User: The target is a DUF4279 domain-containing protein from Planococcaceae.

Target sequence: MEQTSFYTYIKLAGNDDFPLNEVTARLQIEPTEAWRVGDKVRPNSPLERFYTCWLYKIGPVKSLDVDDVLVPLYERFHSKVDSINALKEQYDLSVRIVVVIEIENGEKPALTIAPTFSQFASSMGAEIDIDLYAYAYSEVSHD

Starting minibinder: MLSKKEERLIQKIAKQAKKKGKNLSIDDIVKIMKDDEEEFIELITKFVKDKPDTLEIAWDVIED

Here is the predicted structure of the unmutated complex.
Amino acid sequence: MEQTSFYTYIKLAGNDDFPLNEVTARLQIEPTEAWRVGDKVRPNSPLERFYTCWLYKIGPVKSLDVDDVLVPLYERFHSKVDSINALKEQYDLSVRIVVVIEIENGEKPALTIAPTFSQFASSMGAEIDIDLYAYAYSEVSHD
Amino acid sequence: MLSKKEERLIQKIAKQAKKKGKNLSIDDIVKIMKDDEEEFIELITKFVKDKPDTLEIAWDVIED
């Protein structure tokens, strides 16, 4: 049975050619995904990435508690805020936190953004982008 | 008829279009997706390009 799930990611994105390896070295965190502008998304795909990005993803997790992904993200990055802000300024990067929520069968989570998480995001000028999807109740979609 | 990946992508395009003040219905997006790959790629480029997870889904849909 499909269950409601979350994942979250933090991304550092910028103009061409910022050094992804330097981000890794200064944060001492390996990205879960990274690409440069112009990289192909898939082998043989004609479509290419539109910007350079360093990204760290938590999840997906089957859960009704958003903290199952937000707390681990906070724990990994809360001590890195000064380094992230230095990279932001040096390379003119944007920092964004995205929370993806995939609701199955009407199982709706409670969503709370704790003050510590809110301060963490704000300290980096990072928006928190909630990207919510509600899927049909065990139906096959037709057109 | 719509896979979950297609459903998610269509929902995302519609949400992003609405945020930019465009009147683009779900039915319109489904029709473009099925009938005109070049126009569909334009929608993806315009509305989804900065959403890396959705962009990967978009590529999966196009390759199918």

The structures and outcomes discussed here are all computed, and none has been checked by experiment.

The first design makes D53E in the binder's fourth helix, where the aspartate lies against target Y7 and Y9 and hydrogen-bonds to both. What happens?

Reply: D53E is predicted to impair binding. No reliable bound arrangement emerges, so the new contacts are unknown. The charge is unchanged, which suggests that the extra methylene spoils the fit to the tyrosine hydroxyls.

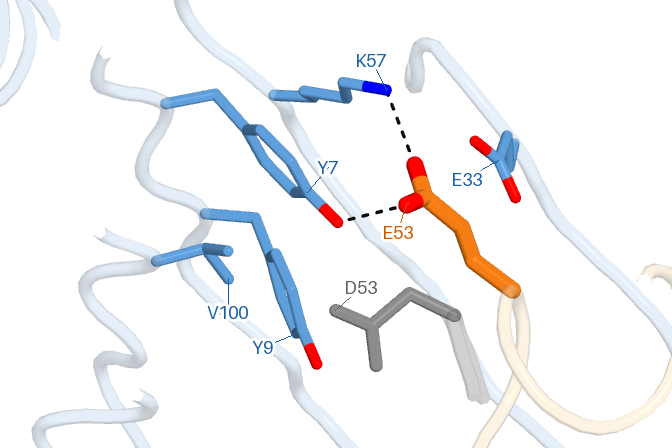
D53E near target Y7, Y9 and E33, with the old side chain gray, the new one orange and target residues blue. Dashes in these pictures mark polar contacts in a single prediction; some don't hold up in repeat predictions, and the text doesn't count them.

User: What about V30K+D53W? Binder V30, in the second helix, has no consistent target contact, while D53 bonds to the target's tyrosine pair.

Reply: Predicted binding is weaker, again without a trustworthy placement. Tryptophan cannot accept hydrogen bonds as a carboxylate does, though V30K could also disturb the binder's fold.

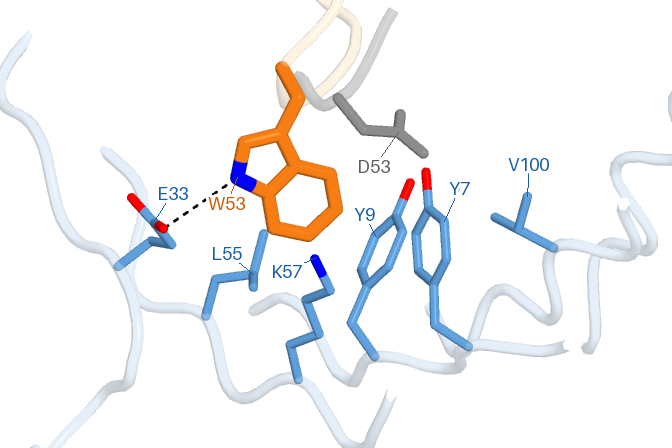
D53W with target Y7, Y9, E33 and L55.

User: Next is R8K+W59S. Binder R8, in the first helix, bonds to target Y7, pairs with E102 and rests on Y133 and Y135. Binder W59, in the fourth, touches target V41 and L47.

Reply: This pair is predicted to improve binding greatly and becomes the parent. K8 keeps the arginine's partners, while S59 stays against target V41 and hydrogen-bonds to S45. Binder I41 and I44 now reach target P46 and L47, respectively, and binder K15 meets target Y133. Removing the bulky ring may let the target loop settle closer, but neither substitution is tried alone.

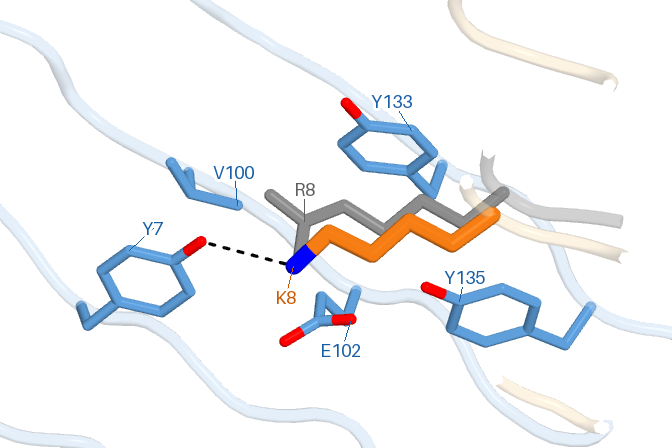
R8K among target Y7, E102, Y133 and Y135.

User: Binder I62, late in the fourth helix, sits against target P46 and L47. How does I62L fare?

Reply: Predicted binding is essentially unchanged, so the parent stays. Leucine touches the same residues, suggesting that this nonpolar patch accepts either shape.

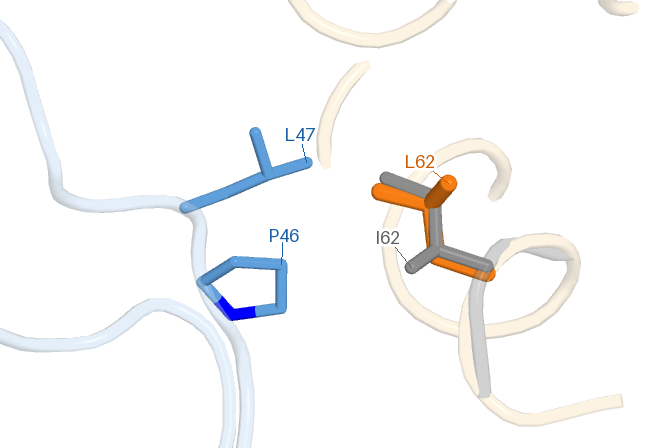
I62L beside target P46 and L47.

User: And K8M+K49I? Binder K8 engages target Y7, E102, Y133 and Y135, and K49, in the loop before the fourth helix, leans on target F50.

Reply: Together they are predicted to impair binding severely. I49 still meets target F50, but M8 keeps only Y135, and binder Q11 loses its hold on target Y133 and A134. Binder K12 takes over the salt bridge to target E102. Losing the charge at position 8 may dislodge the first helix, although K49I could contribute.

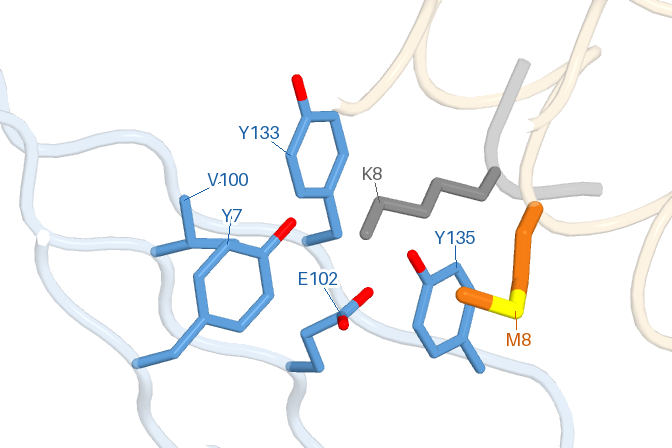
K8M with target Y7, E102, Y133 and Y135.

User: Consider P52E+E56A. Binder P52 starts the fourth helix against target Y9, W35 and L55, its backbone bonded to R49. Binder E56 touches target V41 and R42 and pairs with R49.

Reply: The combination is predicted to impair binding. E52 adds hydrogen bonds to target Y9 and Y51 and a salt bridge to K11, while A56 only grazes its neighbors. The gains may not repay the lost bridge to target R49, the missing proline rigidity or the cost of partly burying a charge.

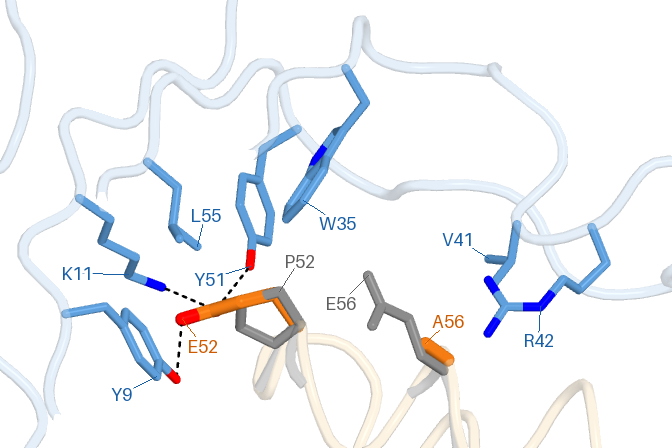
P52E+E56A around target Y9, K11, W35, V41 and R42.

User: What does D53R+S59D do? Binder D53 bonds to target Y7 and Y9 near the like-charged D131, and S59 touches target V41 and bonds to S45.

Reply: A large drop in binding is predicted. R53 pairs with target E33, but gives up the tyrosine hydrogen bonds and approaches the positive K57. D59 adds a salt bridge to target R42, while the first helix loses bonds to target Y7, L132 and A136. Every design replacing D53 has suffered, so that change is the likelier cause.

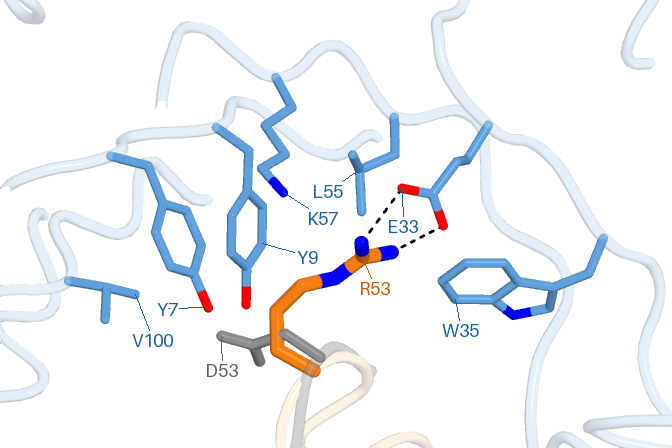
D53R among target Y7, Y9, E33 and K57.

User: Now E7Q+S59D. Binder E7, in the first helix, lies on target Y135 and bonds to the A136 backbone, while S59 meets target V41 and S45.

Reply: This design is also predicted to impair binding. Q7 keeps target Y135 but loses the backbone bond. D59 again pairs with target R42, yet binder E56 no longer nestles against target V41 and R42, and binder L55 leaves target F50. The new salt bridge may come at the expense of nearby packing, though the two effects cannot be separated.

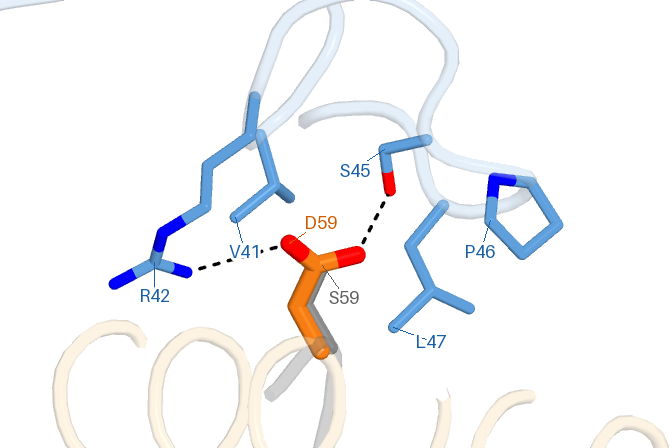
S59D beside target V41, R42 and S45.

User: Binder D50, in the loop, bonds through its backbone to target K11 and Y51 and forms a salt bridge with R96. What about D50E?

Reply: The prediction shows no real change, and the parent is kept. E50 preserves these interactions, probably because backbone bonds depend little on side-chain length and the flexible arginine can adjust.

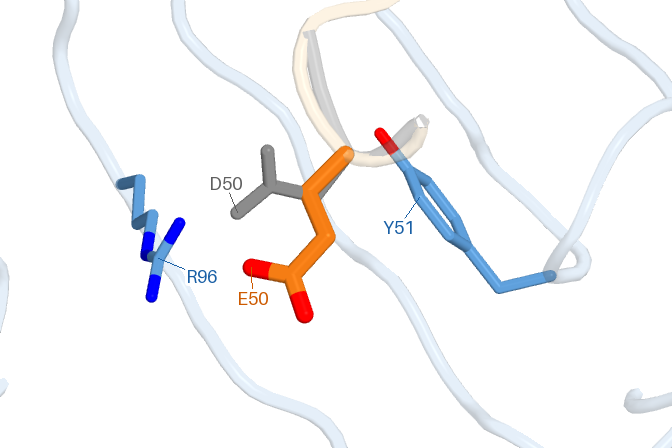
D50E with target Y51 and R96.

User: How about K49I+P52L? Binder K49 touches target F50, and P52 fits against target Y9, W35 and L55.

Reply: These substitutions are predicted to impair binding sharply, leaving no dependable model of the complex. Proline may shape the turn into the fourth helix in a way other residues cannot. However, K49I appears in both this design and an earlier poor one, so it remains a suspect.

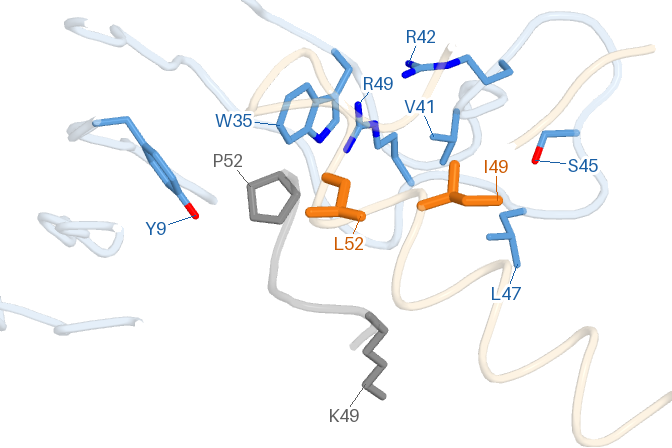
K49I+P52L overlaid on the parent's pose, near target Y9, W35 and R49.

User: Next comes K8S+E56H. Binder K8 reaches target Y7 and E102 past Y133 and Y135, while E56 pairs with target R49 beside V41 and R42.

Reply: Predicted binding falls steeply. S8 reaches only target Y135, and H56 offers R49 a hydrogen bond in place of the salt bridge. Binder K4, E7 and Q11 also lose contacts. Giving up charge pairing in both helices probably loosens the interface.

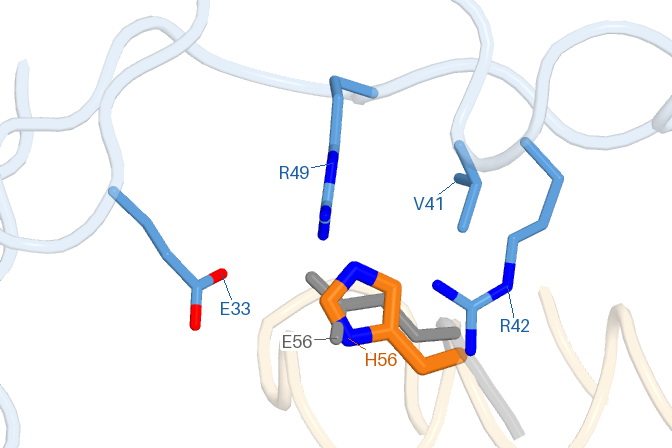
E56H with target E33, V41, R42 and R49.

User: Binder T45, in the third helix, touches target F50. What is the effect of T45V?

Reply: Binding is predicted to stay about level, and the substitution is not carried forward. Valine has a similar shape and still meets target F50, so the threonine hydroxyl seems dispensable.

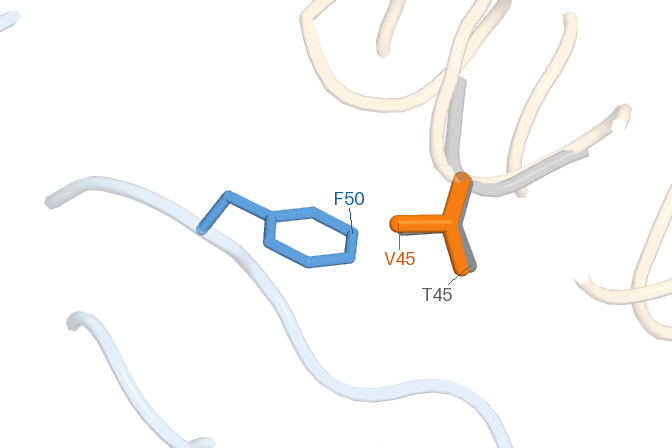
T45V next to target F50.

User: And Q11Y+D60E? Binder Q11, in the first helix, rests on target Y133 and bonds to the A134 backbone. D60, in the fourth, pairs with target R42.

Reply: The pair is predicted to impair binding. E60 keeps its salt bridge, and binder E63 joins it at target R42. But Y11 finds no stable partner, and binder E7 and K8 come away from target Y135. The ring may suit this strand less well than an amide that bonds to its backbone.

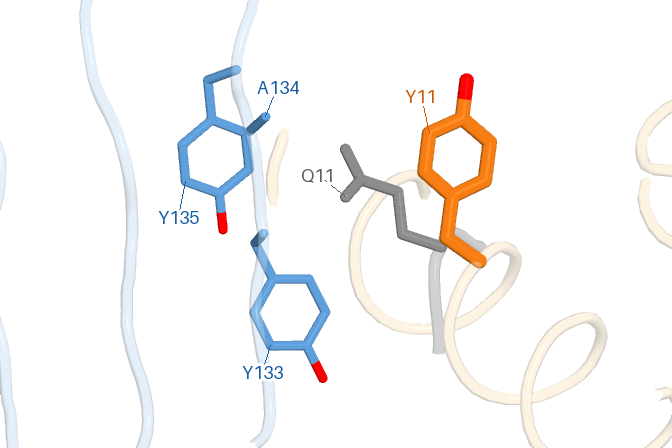
Q11Y near target Y133, A134 and Y135.

User: What about E56D+S59W? Binder E56 lies against target V41 and R42 and pairs with R49, while S59 touches target V41 and bonds to S45.

Reply: Weaker binding is predicted. D56 retains the bridge to target R49 but loses the side-chain packing. W59 touches target V41, R42 and L47 without bonding to S45, and binder P52 loses its backbone bond to target R49. This fits a preference for a small residue at 59, though shortening E56 may matter too.

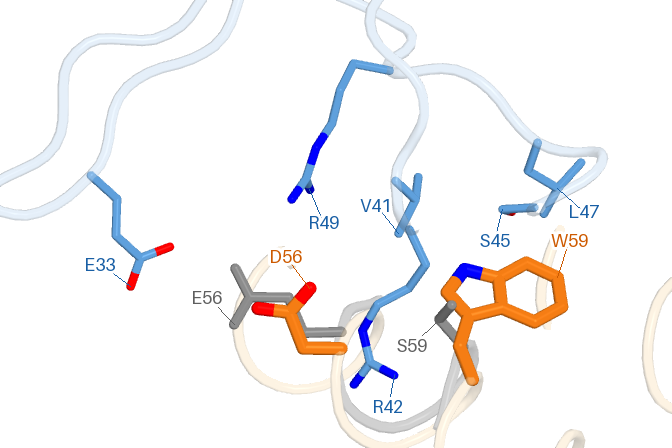
E56D+S59W among target V41, R42, S45, L47 and R49.

User: Binder K51, in the loop, pairs with target D129 close to the positive R96. How does K51H do?

Reply: On its own, it is predicted to impair binding heavily. H51 makes no lasting contact, and the binder shifts: its K15 turns to target D129 and leaves L132 and Y133. The lysine's reach and charge apparently help hold the binder in register, which a shorter, mostly neutral histidine cannot do.

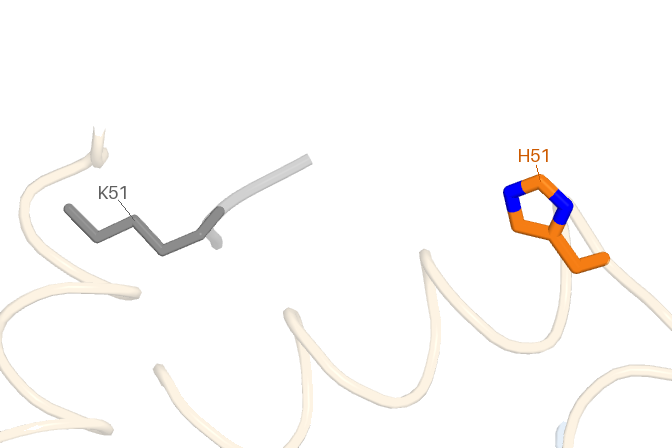
K51H, with the parent laid onto the new pose and no target residue near enough to draw.

User: Now E7V+K8L. Binder E7 touches target Y135 and bonds to the A136 backbone, and K8 bonds to target Y7 and E102 alongside Y133 and Y135.

Reply: The predicted loss of binding is large. V7 disengages, while L8 keeps target Y133 and Y135 without the polar bonds. Binder Q11 and K15 also lose their bonds to the target backbone. Nonpolar contact alone seems insufficient to position this helix.

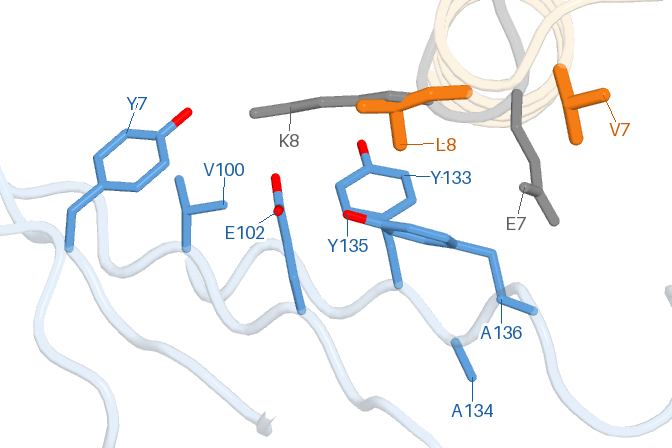
E7V+K8L with target Y7, E102, Y133, Y135 and A136.

User: What happens with Q11L+E56H? Binder Q11 meets target Y133 and the A134 backbone, and E56 pairs with target R49 beside V41 and R42.

Reply: They are predicted to impair binding markedly. L11 lies on target Y133 and Y135 but has no amide to bond with A134. H56 bonds to target R42 and abandons R49. Either lost polar interaction could be responsible.

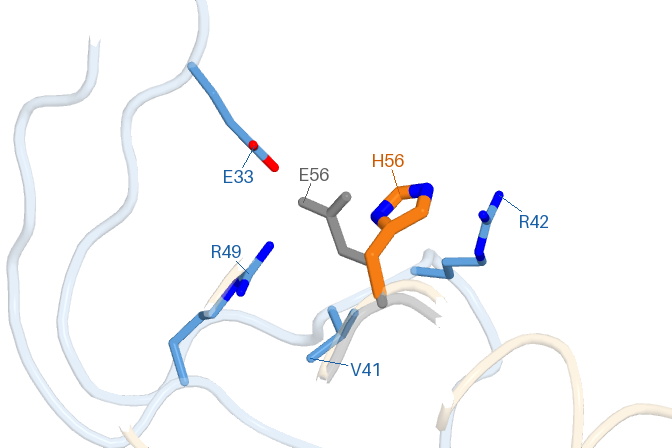
E56H near target E33, V41, R42 and R49.

User: And K8F alone, replacing the binder lysine that engages target Y7, E102, Y133 and Y135?

Reply: Binding is predicted to be far weaker. F8 contacts target V100, E102, Y133 and Y135, but the hydrogen bond and salt bridge disappear, as does binder E7's bond to target A136. This single substitution is the clearest sign that the site prefers a positive tip, even among aromatic neighbors.

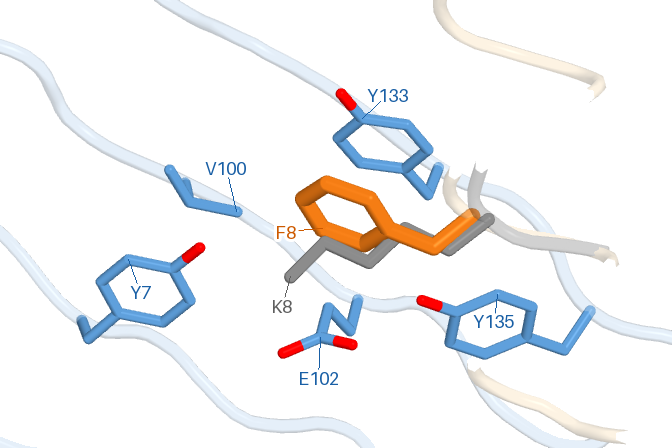
F8 from K8F among target Y7, V100, E102, Y133 and Y135.

User: Binder K12, in the first helix, touches target D131 and Y133 and forms a salt bridge with D131. What does K12A do?

Reply: K12A is predicted to improve binding and becomes the parent. A12 keeps only the contact with target Y133, so the contacts do not explain the gain. Binder K15 still pairs with target D131, perhaps making K12 redundant, and alanine favors a helix.

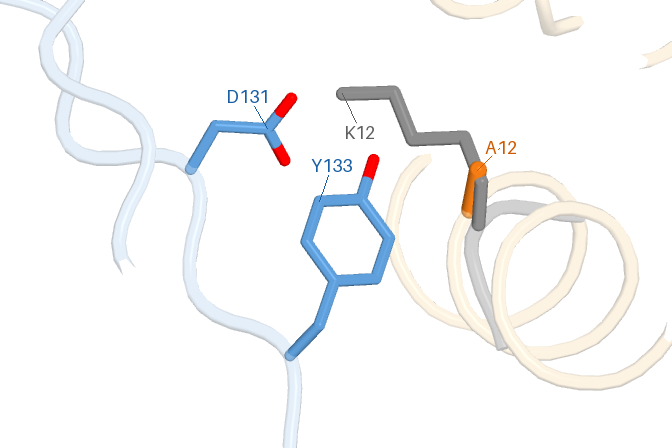
K12A beside target D131 and Y133.

User: Which design is best overall, and what does this target want from a binder?

Reply: The best is R8K+K12A+W59S, with a confidently modelled interface and much better predicted binding than the start.

Final sequence: MLSKKEEKLIQAIAKQAKKKGKNLSIDDIVKIMKDDEEEFIELITKFVKDKPDTLEIASDVIED

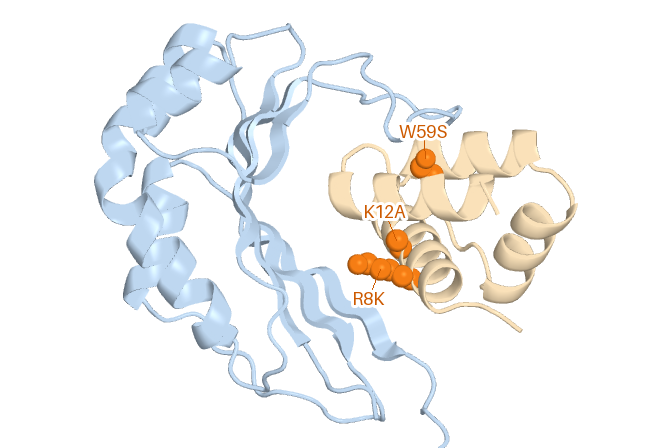
The final complex, with the target pale blue, the binder pale orange and the substituted side chains as orange spheres.

In the first helix, the predictions favor a long, positive side chain at binder position 8 for target Y7 and E102, and a small alanine at 12. They also support keeping binder E7, Q11 and K15, which line the target strand from D131 to Y135.

In the loop and fourth helix, they favor binder K51 for target D129 and the short acid D53 for target Y7 and Y9. Designs that replace several residues at once suggest keeping P52 against target W35, E56 for target R49 and a small, polar S59 for target S45. Binder I41, I44, L55 and I62 cover the target's nonpolar loop residues, and conservative swaps at 45, 50 and 62 appear neutral.

The models argue against lengthening D53, removing the charge at 8 or 51, and trading well-placed polar bonds for hydrophobic bulk. An extra salt bridge is no assurance of better predicted binding, especially when neighboring contacts are lost.